Mutating a minibinder against a PadR-family protein

The target was the transcription regulator PadR N-terminal domain-containing protein.

Target sequence: MRFFPNPFCGRMRRHHPGPHGDGPHGGGPRHGGGRHAAESGWGHEHHERRGGRGGRRGVFEASELRLVLLRLIADEPRHGYDLIRAVEELTGGGYVPSPGVIYPTLSLLEEMGHIAKADAEGARKPFAVTPEGTAQLAQDAATVEALFARLATLATRRAHTDGAPIRRAMENLKAVLMHRLGREGVDADTVHAAVSILDEAAQRIERLP

Starting minibinder: SRREAVERRLERLRAEFMDAMMEQAREYNRRKGRMTPEEQAAFLALSEPDYREFRRQERALLRLLQ

A model of the two together, with the target as the first chain:
């Protein structure tokens, strides 16, 4: 199978043909508008490394994420796509890891022998922790507990700072955009109108007293 | 039944996505020592459109089960 013989995407990989902003090559530190990071500025999809703004702004180093995933899999067997959601939930929506972060980490855990596919039969099975993985968690128990305490703190800060009304409004906006613009054949006029509405909303919010 | 057919499609979709991502991840880990940081970032970013499409299809199938 070549890199992406994926039937569900039809993706070319040089570019994302989707209507979303500049795609995943978001920039480094800069003022908040350089890359059209409106989506990524809210920490809902993913953020590159924008420091203290939404997304993956230094929530984990690679070794830390490995322990978090190992602990989540030890708690219950999980697939990679479930782990993205599980980490998002642990942070109250403040961090949504990308597949490009999760799957290489899972591959390393598997190669180290800390997780293995739980084999029953038929369909692809979730990963389960191995005895070696359990031993690693025990060896690093203090670090694991500190990591999960940090995650709980991020979730608490997000609940305080965002407030449910803003989060609900953003979720509704995302759902509407995905529904209206996620269809095949959406014309350019519709995309431009949506962008104009979003730009206007941002300007009006910025001007609030 | 129709519900069973949708459940099988969902299972296949999930399995195919997991396979593709793990294969890509193994290749990344095999090659990353020979890539610049920019090449590494570009390689890892290739999964983002695939994940969005997977999520879109998964949600559509889940709606059919409700």
């Amino acid at each position: 199978m070549r890199f992406f013989p994926n039937p569900f995407c039809g993706r070319m990989r040089r570019h994302h043909p989707g209507p979303h902003g500049d795609g995943p090559h978001g920039g480094g530190p800069r003022h908040g508008g350089g890359r059209h990071a409106a989506e990524s500025g809210w920490g809902h999809e993913h953020h590159e490394r924008r420091g203290g703004r939404g997304g993956r702004r230094g929530v984990f180093e690679a070794s830390e994420l490995r322990l978090v995933l190992l602990r989540l899999i030890a708690d219950e067997p999980r697939h990679g796509y479930d782990l993205i959601r599980a980490v998002e939930e642990l942070t109250g929506g403040g961090y949504v890891p990308s597949p490009g972060v999760i799957y290489p980490t899972l591959s390393l855990l598997e190669e180290m022998g800390h997780i293995a596919k739980a084999d029953a039969e038929g369909a692809r099975k979730p990963f389960a922790v191995t005895p070696e993985g359990t031993a690693q968690l025990a060896q690093d128990a203090a670090t694991v507990e500190a990591l999960f305490a940090r995650l709980a703190t991020l979730a608490t800060r997000r609940a305080h700072t965002d407030g449910a009304p803003i989060r609900r409004a953003m979720e509704n906006l995302k759902a509407v955009l995905m529904h209206r613009l996620g269809r095949e054949g959406v014309d350019a006029d519709t995309v431009h109108a949506a962008v104009s509405i979003l730009d206007e909303a941002a300007q009006r919010i910025e001007r609030l007293p | 039944s129709r519900r069973e057919a949708v459940e099988r499609r969902l299972e296949r979709l999930r399995a195919e996505f997991m396979d593709a991502m793990m294969e890509q991840a193994r290749e990344y880990n095999r090659r990353k020592g020979r890539m610049t940081p920019e090449e590494q970032a570009a390689f890892l970013a290739l999964s983002e459109p695939d994940y969005r499409e997977f999520r879109r299809q998964e949600r559509a199938l889940l709606r059919l089960l409700q």

Every structure and binding outcome described here was predicted by computer rather than measured.

The first step, E58L, replaced a glutamate on the binder's second helix that grazed target Tyr81. The variant scored far below the starting design. No reliable pose emerged, leaving the cause unclear.

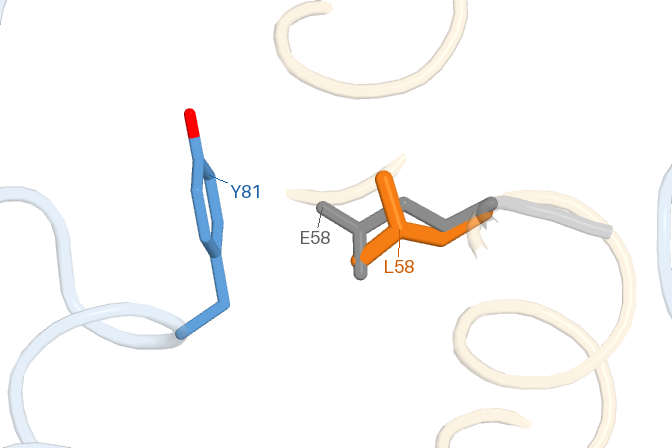
E58L near target Tyr81, with the old side chain gray, the new one orange and the target residue blue. Dashes in these pictures mark polar contacts in a single prediction; the discussion ignores those that don't recur across predictions.

Y51E+E58Y changed that glutamate along with binder Tyr51, which rested against target Ile84 and Pro99. The pair greatly underperformed the start in silico, again without a dependable pose. A charge probably suited that nonpolar patch poorly, though neither mutation was tested alone.

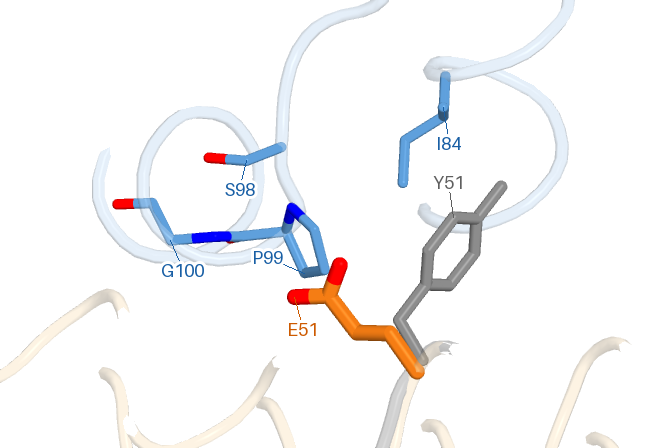
Y51E beside target Ile84, Ser98, Pro99 and Gly100.

L44Q altered a second-helix leucine lying against target Gly100. The modelled interaction got stronger, making this the best design so far. Gln44 kept the contact and hydrogen-bonded to the glycine's backbone, which a leucine side chain cannot do. That plausibly helped, although the shifted pose cost binder Arg26 its salt bridge to target Glu110.

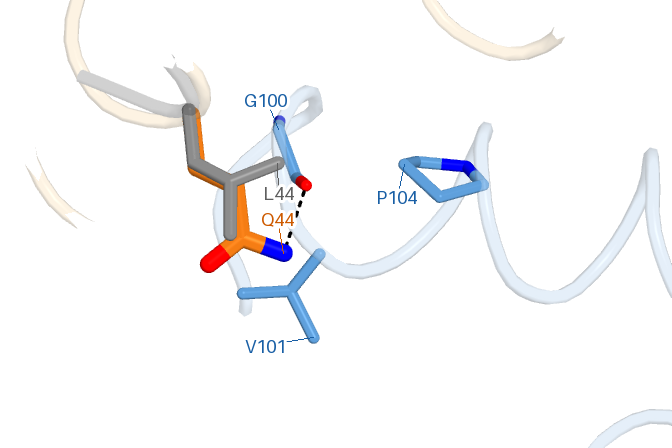
L44Q beside target Gly100, Val101 and Pro104.

With L44Q carried forward, E11D shortened a first-helix side chain touching target Arg124. It scored level with the best design so far. Asp11 formed a salt bridge with that arginine, perhaps offset by binder Ala15 losing contact with target Ala123.

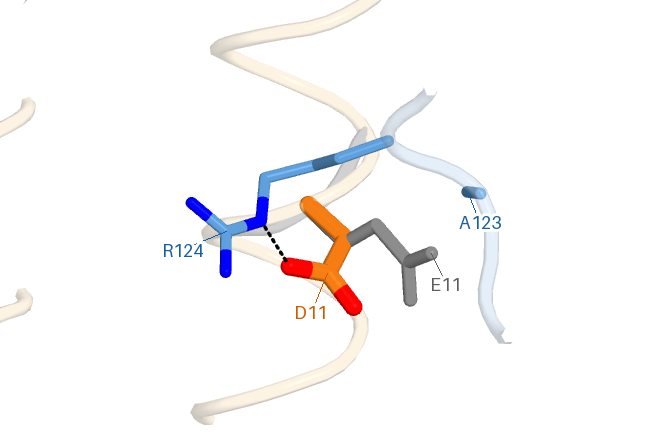
E11D near target Ala123 and Arg124.

N29H+Y51F changed binder Asn29, hydrogen-bonded to the backbone of target Pro104, and removed the hydroxyl from Tyr51, which met target Ile84 and Pro99. The modelled interaction became much weaker. Both replacements kept those contacts, so the local picture did not explain the drop, although the pose moved and some packing elsewhere disappeared.

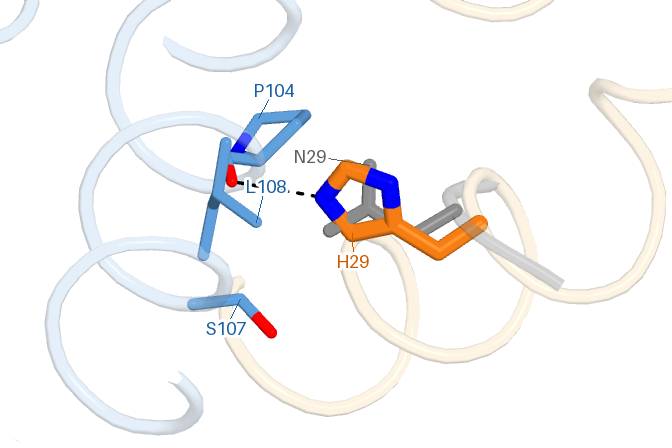
N29H beside target Pro104, Ser107 and Leu108.

R14H+N29H+D50P combined the same Asn29 mutation with changes to binder Arg14, against target Tyr81 and Arg124, and Asp50, against target Phe4 and Phe8. It scored below the best design so far. The histidines retained their partners, while Pro50 met target Pro7 and Phe8. Proline may have strained the second helix, but its effect was not isolated.

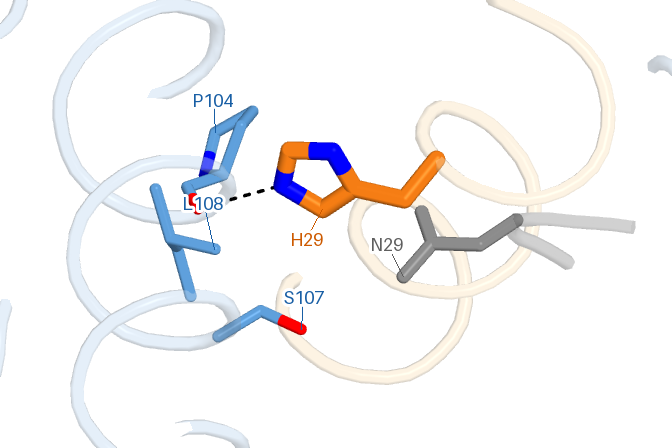
N29H with target Pro104, Ser107 and Leu108.

A20L+N29I enlarged a first-helix alanine touching target Phe4 and replaced the asparagine bonded to target Pro104. This underperformed heavily in silico. Leu20 lay against target Phe8, and Ile29 still touched Pro104 but could not hydrogen-bond to it, a possible contributor to the loss.

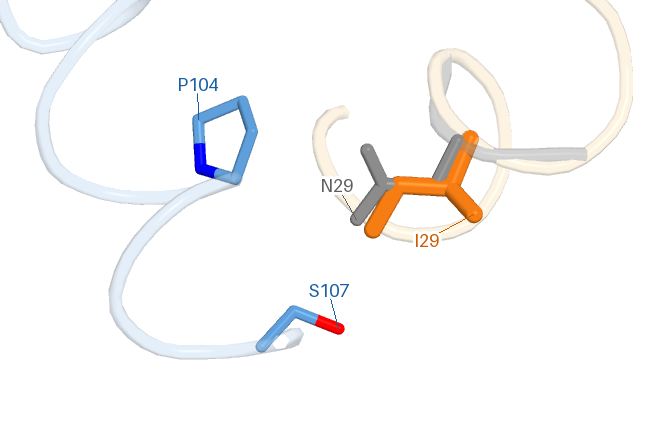
N29I near target Pro104 and Ser107.

A20L+L46K paired the same alanine mutation with a change to second-helix Leu46, which brushed target Phe8 and Met12. The modelled interaction was essentially unchanged. Neither new side chain held a lasting target contact. The tolerance of Leu20 here cast suspicion on Ile29 in the previous step.

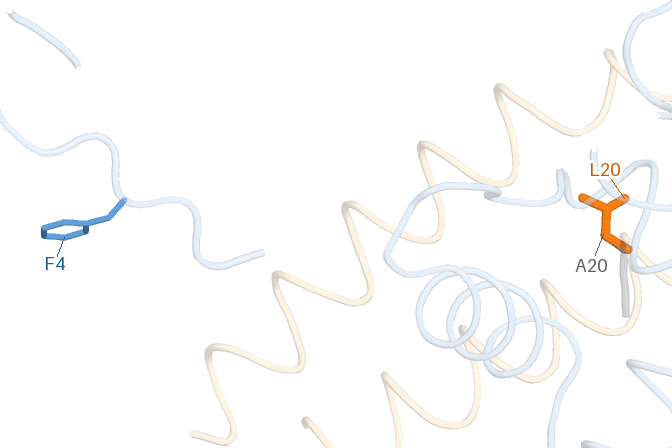
A20L near target Phe4.

R14H+M18D changed two first-helix residues: Arg14, against target Tyr81 and the similarly charged Arg124, and Met18, against target His79, Gly80, Tyr81 and Tyr103. The pair scored above the best design so far, and both mutations joined L44Q. His14 hydrogen-bonded to Arg124, while Asp18 formed a salt bridge with it and hydrogen-bonded to Tyr103 and the Tyr81 backbone. Binder Arg26 also regained target Glu110. Trading charge repulsion for complementary polar contacts probably helped, though the credit belonged to the pair.

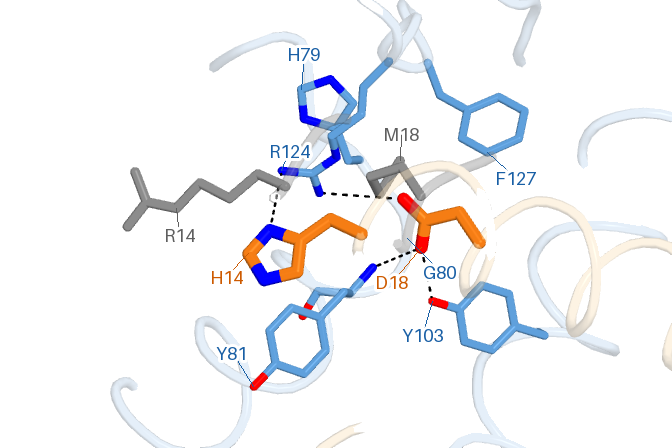
R14H+M18D among target His79, Gly80, Tyr81, Tyr103, Arg124 and Phe127.

Next came E11D+L46Q+E58L. Binder Glu11 lay along target Gly122 to Arg124, bonding to the Ala123 backbone; Leu46 had no stable partner; and Glu58 now hydrogen-bonded to target Tyr81. The modelled interaction got stronger, and all three were kept. Asp11 touched Ala123 and Arg124, Gln46 grazed target Arg14, and Leu58 rested on Tyr81. Binder His14 left Arg124 and, with Asp18, engaged target His79, a rearrangement that may have helped. E58L alone had scored far below the start, so its effect apparently depended on the surrounding sequence.

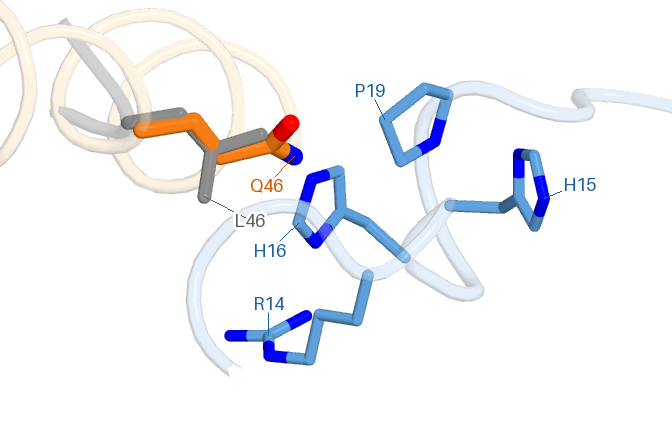
L46Q near target Arg14, His15, His16 and Pro19.

E53D shortened a second-helix glutamate lying against target Phe4. It scored about the same as the best design so far and was not kept. Asp53 lost the contact, suggesting that it had contributed little.

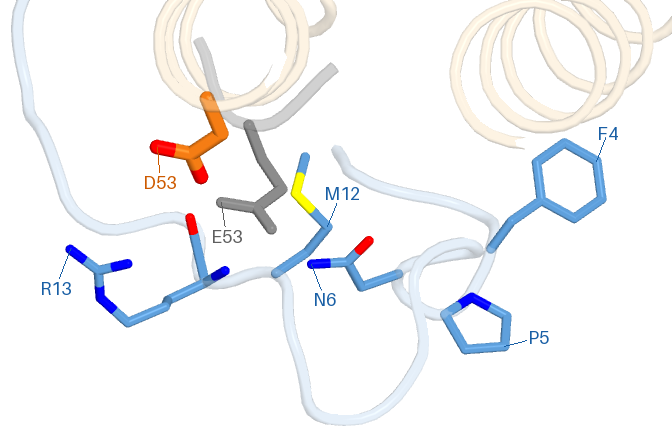
E53D near target Phe4, Pro5, Asn6, Met12 and Arg13.

R8W+F17L+N29Q altered the first helix, where Arg8 skimmed target Ala123, Phe17 sat on target Pro99 and Tyr103, and Asn29 held target Pro104. The combination underperformed in silico. Trp8 found no lasting partner, Leu17 only brushed target Tyr81 and Tyr103, and Gln29 kept the backbone bond without the packing. A looser fit was a likely cause.

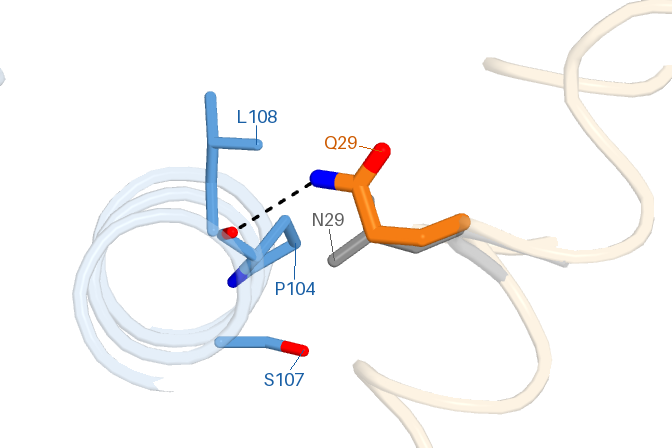
N29Q beside target Pro104, Ser107 and Leu108.

Q46E placed a negative charge where the binder's glutamine lightly touched target Arg14. The modelled interaction held steady, and Gln46 stayed. The glutamate merely grazed target Arg13, apparently too loosely for the opposite charges to matter.

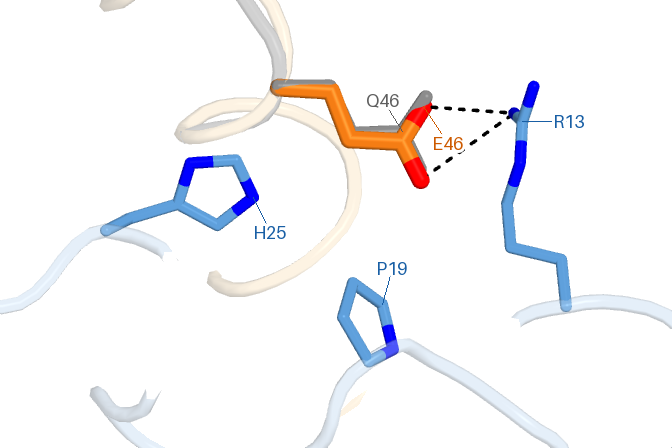
Q46E near target Arg13, Pro19 and His25.

E39H+Q46V changed that same peripheral glutamine and second-helix Glu39, which had no consistent target contact. The variant scored below the best design so far. His39 reached target Pro104 while binder Tyr28 lost it, and Val46 engaged nothing steadily. The histidine may have disturbed existing packing, or valine may have suited the helix poorly.

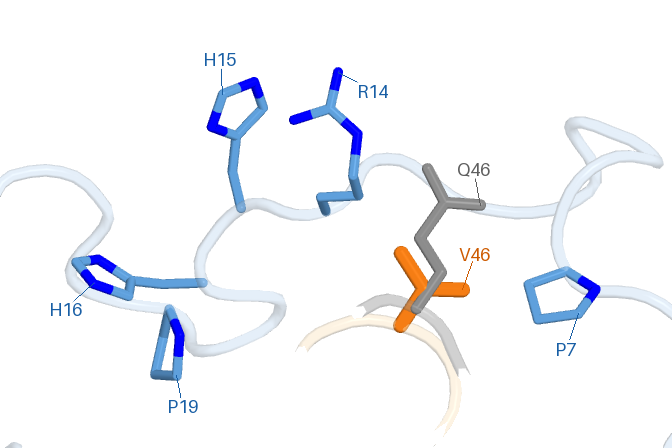
Q46V near target Pro7, Arg14, His15, His16 and Pro19.

H14S+R26H replaced binder His14, against target His79 and Tyr81, and Arg26, salt-bridged to target Glu110. The modelled interaction weakened. In a different pose, Ser14 touched target Arg124 and His26 hydrogen-bonded to target Ser107, which seemingly did not make up for the lost ring packing and charge pair.

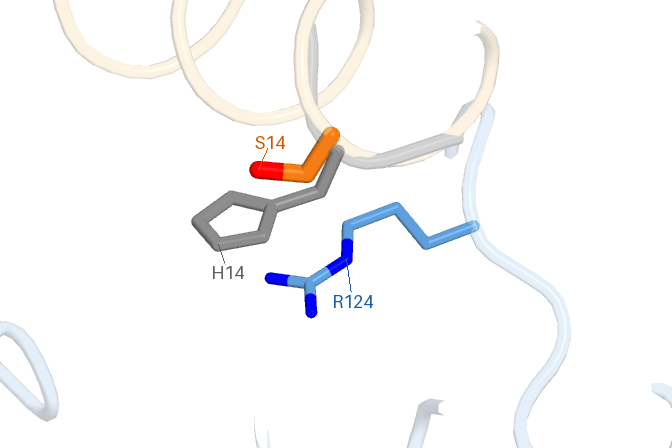
H14S beside target Arg124.

A25I enlarged a first-helix alanine nestled against target Tyr103 and Pro104. It underperformed the best design so far in silico. Ile25 also reached target Ser107, but the binder sat differently, suggesting that the earlier pose had no room for a branched side chain.

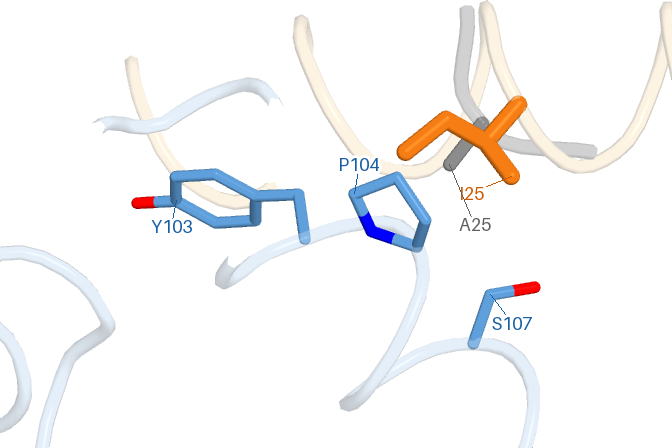
A25I against target Tyr103, Pro104 and Ser107.

D11W+F17V+D19Y replaced binder Asp11, beside target Ala123 and Arg124; Phe17, on target Pro99 and Tyr103; and Asp19, salt-bridged to target Lys117. It scored far below the best design so far. Trp11 added contact with target His79, but Val17 scarcely reached Tyr103 and Tyr19 had no stable partner. Losing both aromatic packing and a salt bridge probably outweighed the addition.

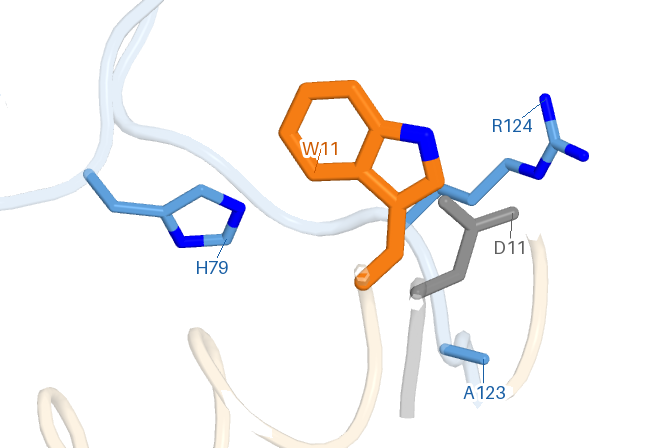
D11W near target His79, Ala123 and Arg124.

Q46M exchanged the binder glutamine that skimmed target Arg14 for methionine. The modelled interaction was about as strong as before, and the mutation was dropped. Met46 made no persistent target contact, consistent with a position at the interface's edge.

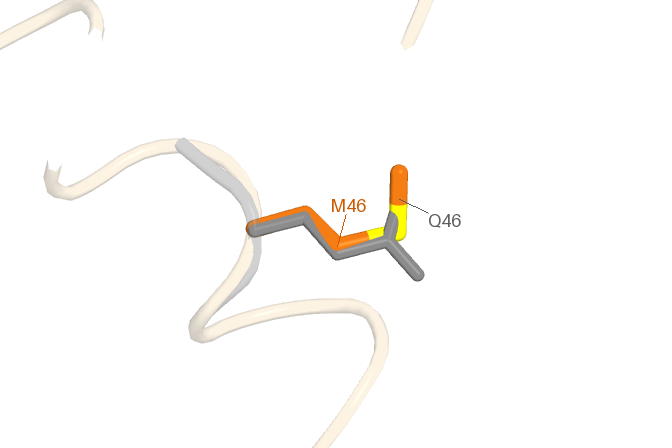
Q46M, with no target residue close enough to draw.

The best design overall carried E11D+R14H+M18D+L44Q+L46Q+E58L and scored far above the start, with a confidently predicted interface.

Final sequence: SRREAVERRLDRLHAEFDDAMMEQAREYNRRKGRMTPEEQAAFQAQSEPDYREFRRQLRALLRLLQ

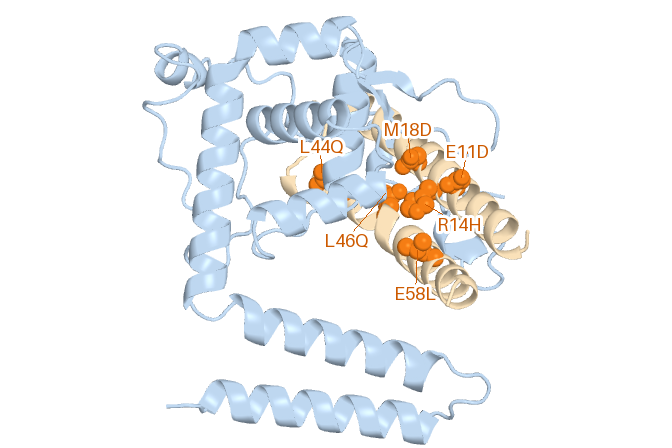
The final complex, with the target pale blue, the binder pale orange and the mutated side chains as orange spheres.

The predictions favored a binder whose first helix covered target Tyr103 and Pro104 with Phe17, Met21, Met22, Tyr28 and a small Ala25. On the second helix, Tyr51, Phe54 and Leu58 supplied aromatic and nonpolar packing around target Tyr81. Polar side chains were favored where they had specific partners: binder Gln44 and Ser47 at the target's Gly100 backbone, Asn29 at its Pro104 backbone, and His14 with Asp18 around its His79. Binder Asp19 and Arg26 complemented the charges of target Lys117 and Glu110, while binder positions 46 and 53 tolerated some change.

The predictions disfavored bulk at binder position 25 and, with less certainty because the mutations came in groups, smaller aliphatic residues at 17, replacement of Asn29 or Tyr51, proline within the second helix, and removal of the charges at 19 and 26.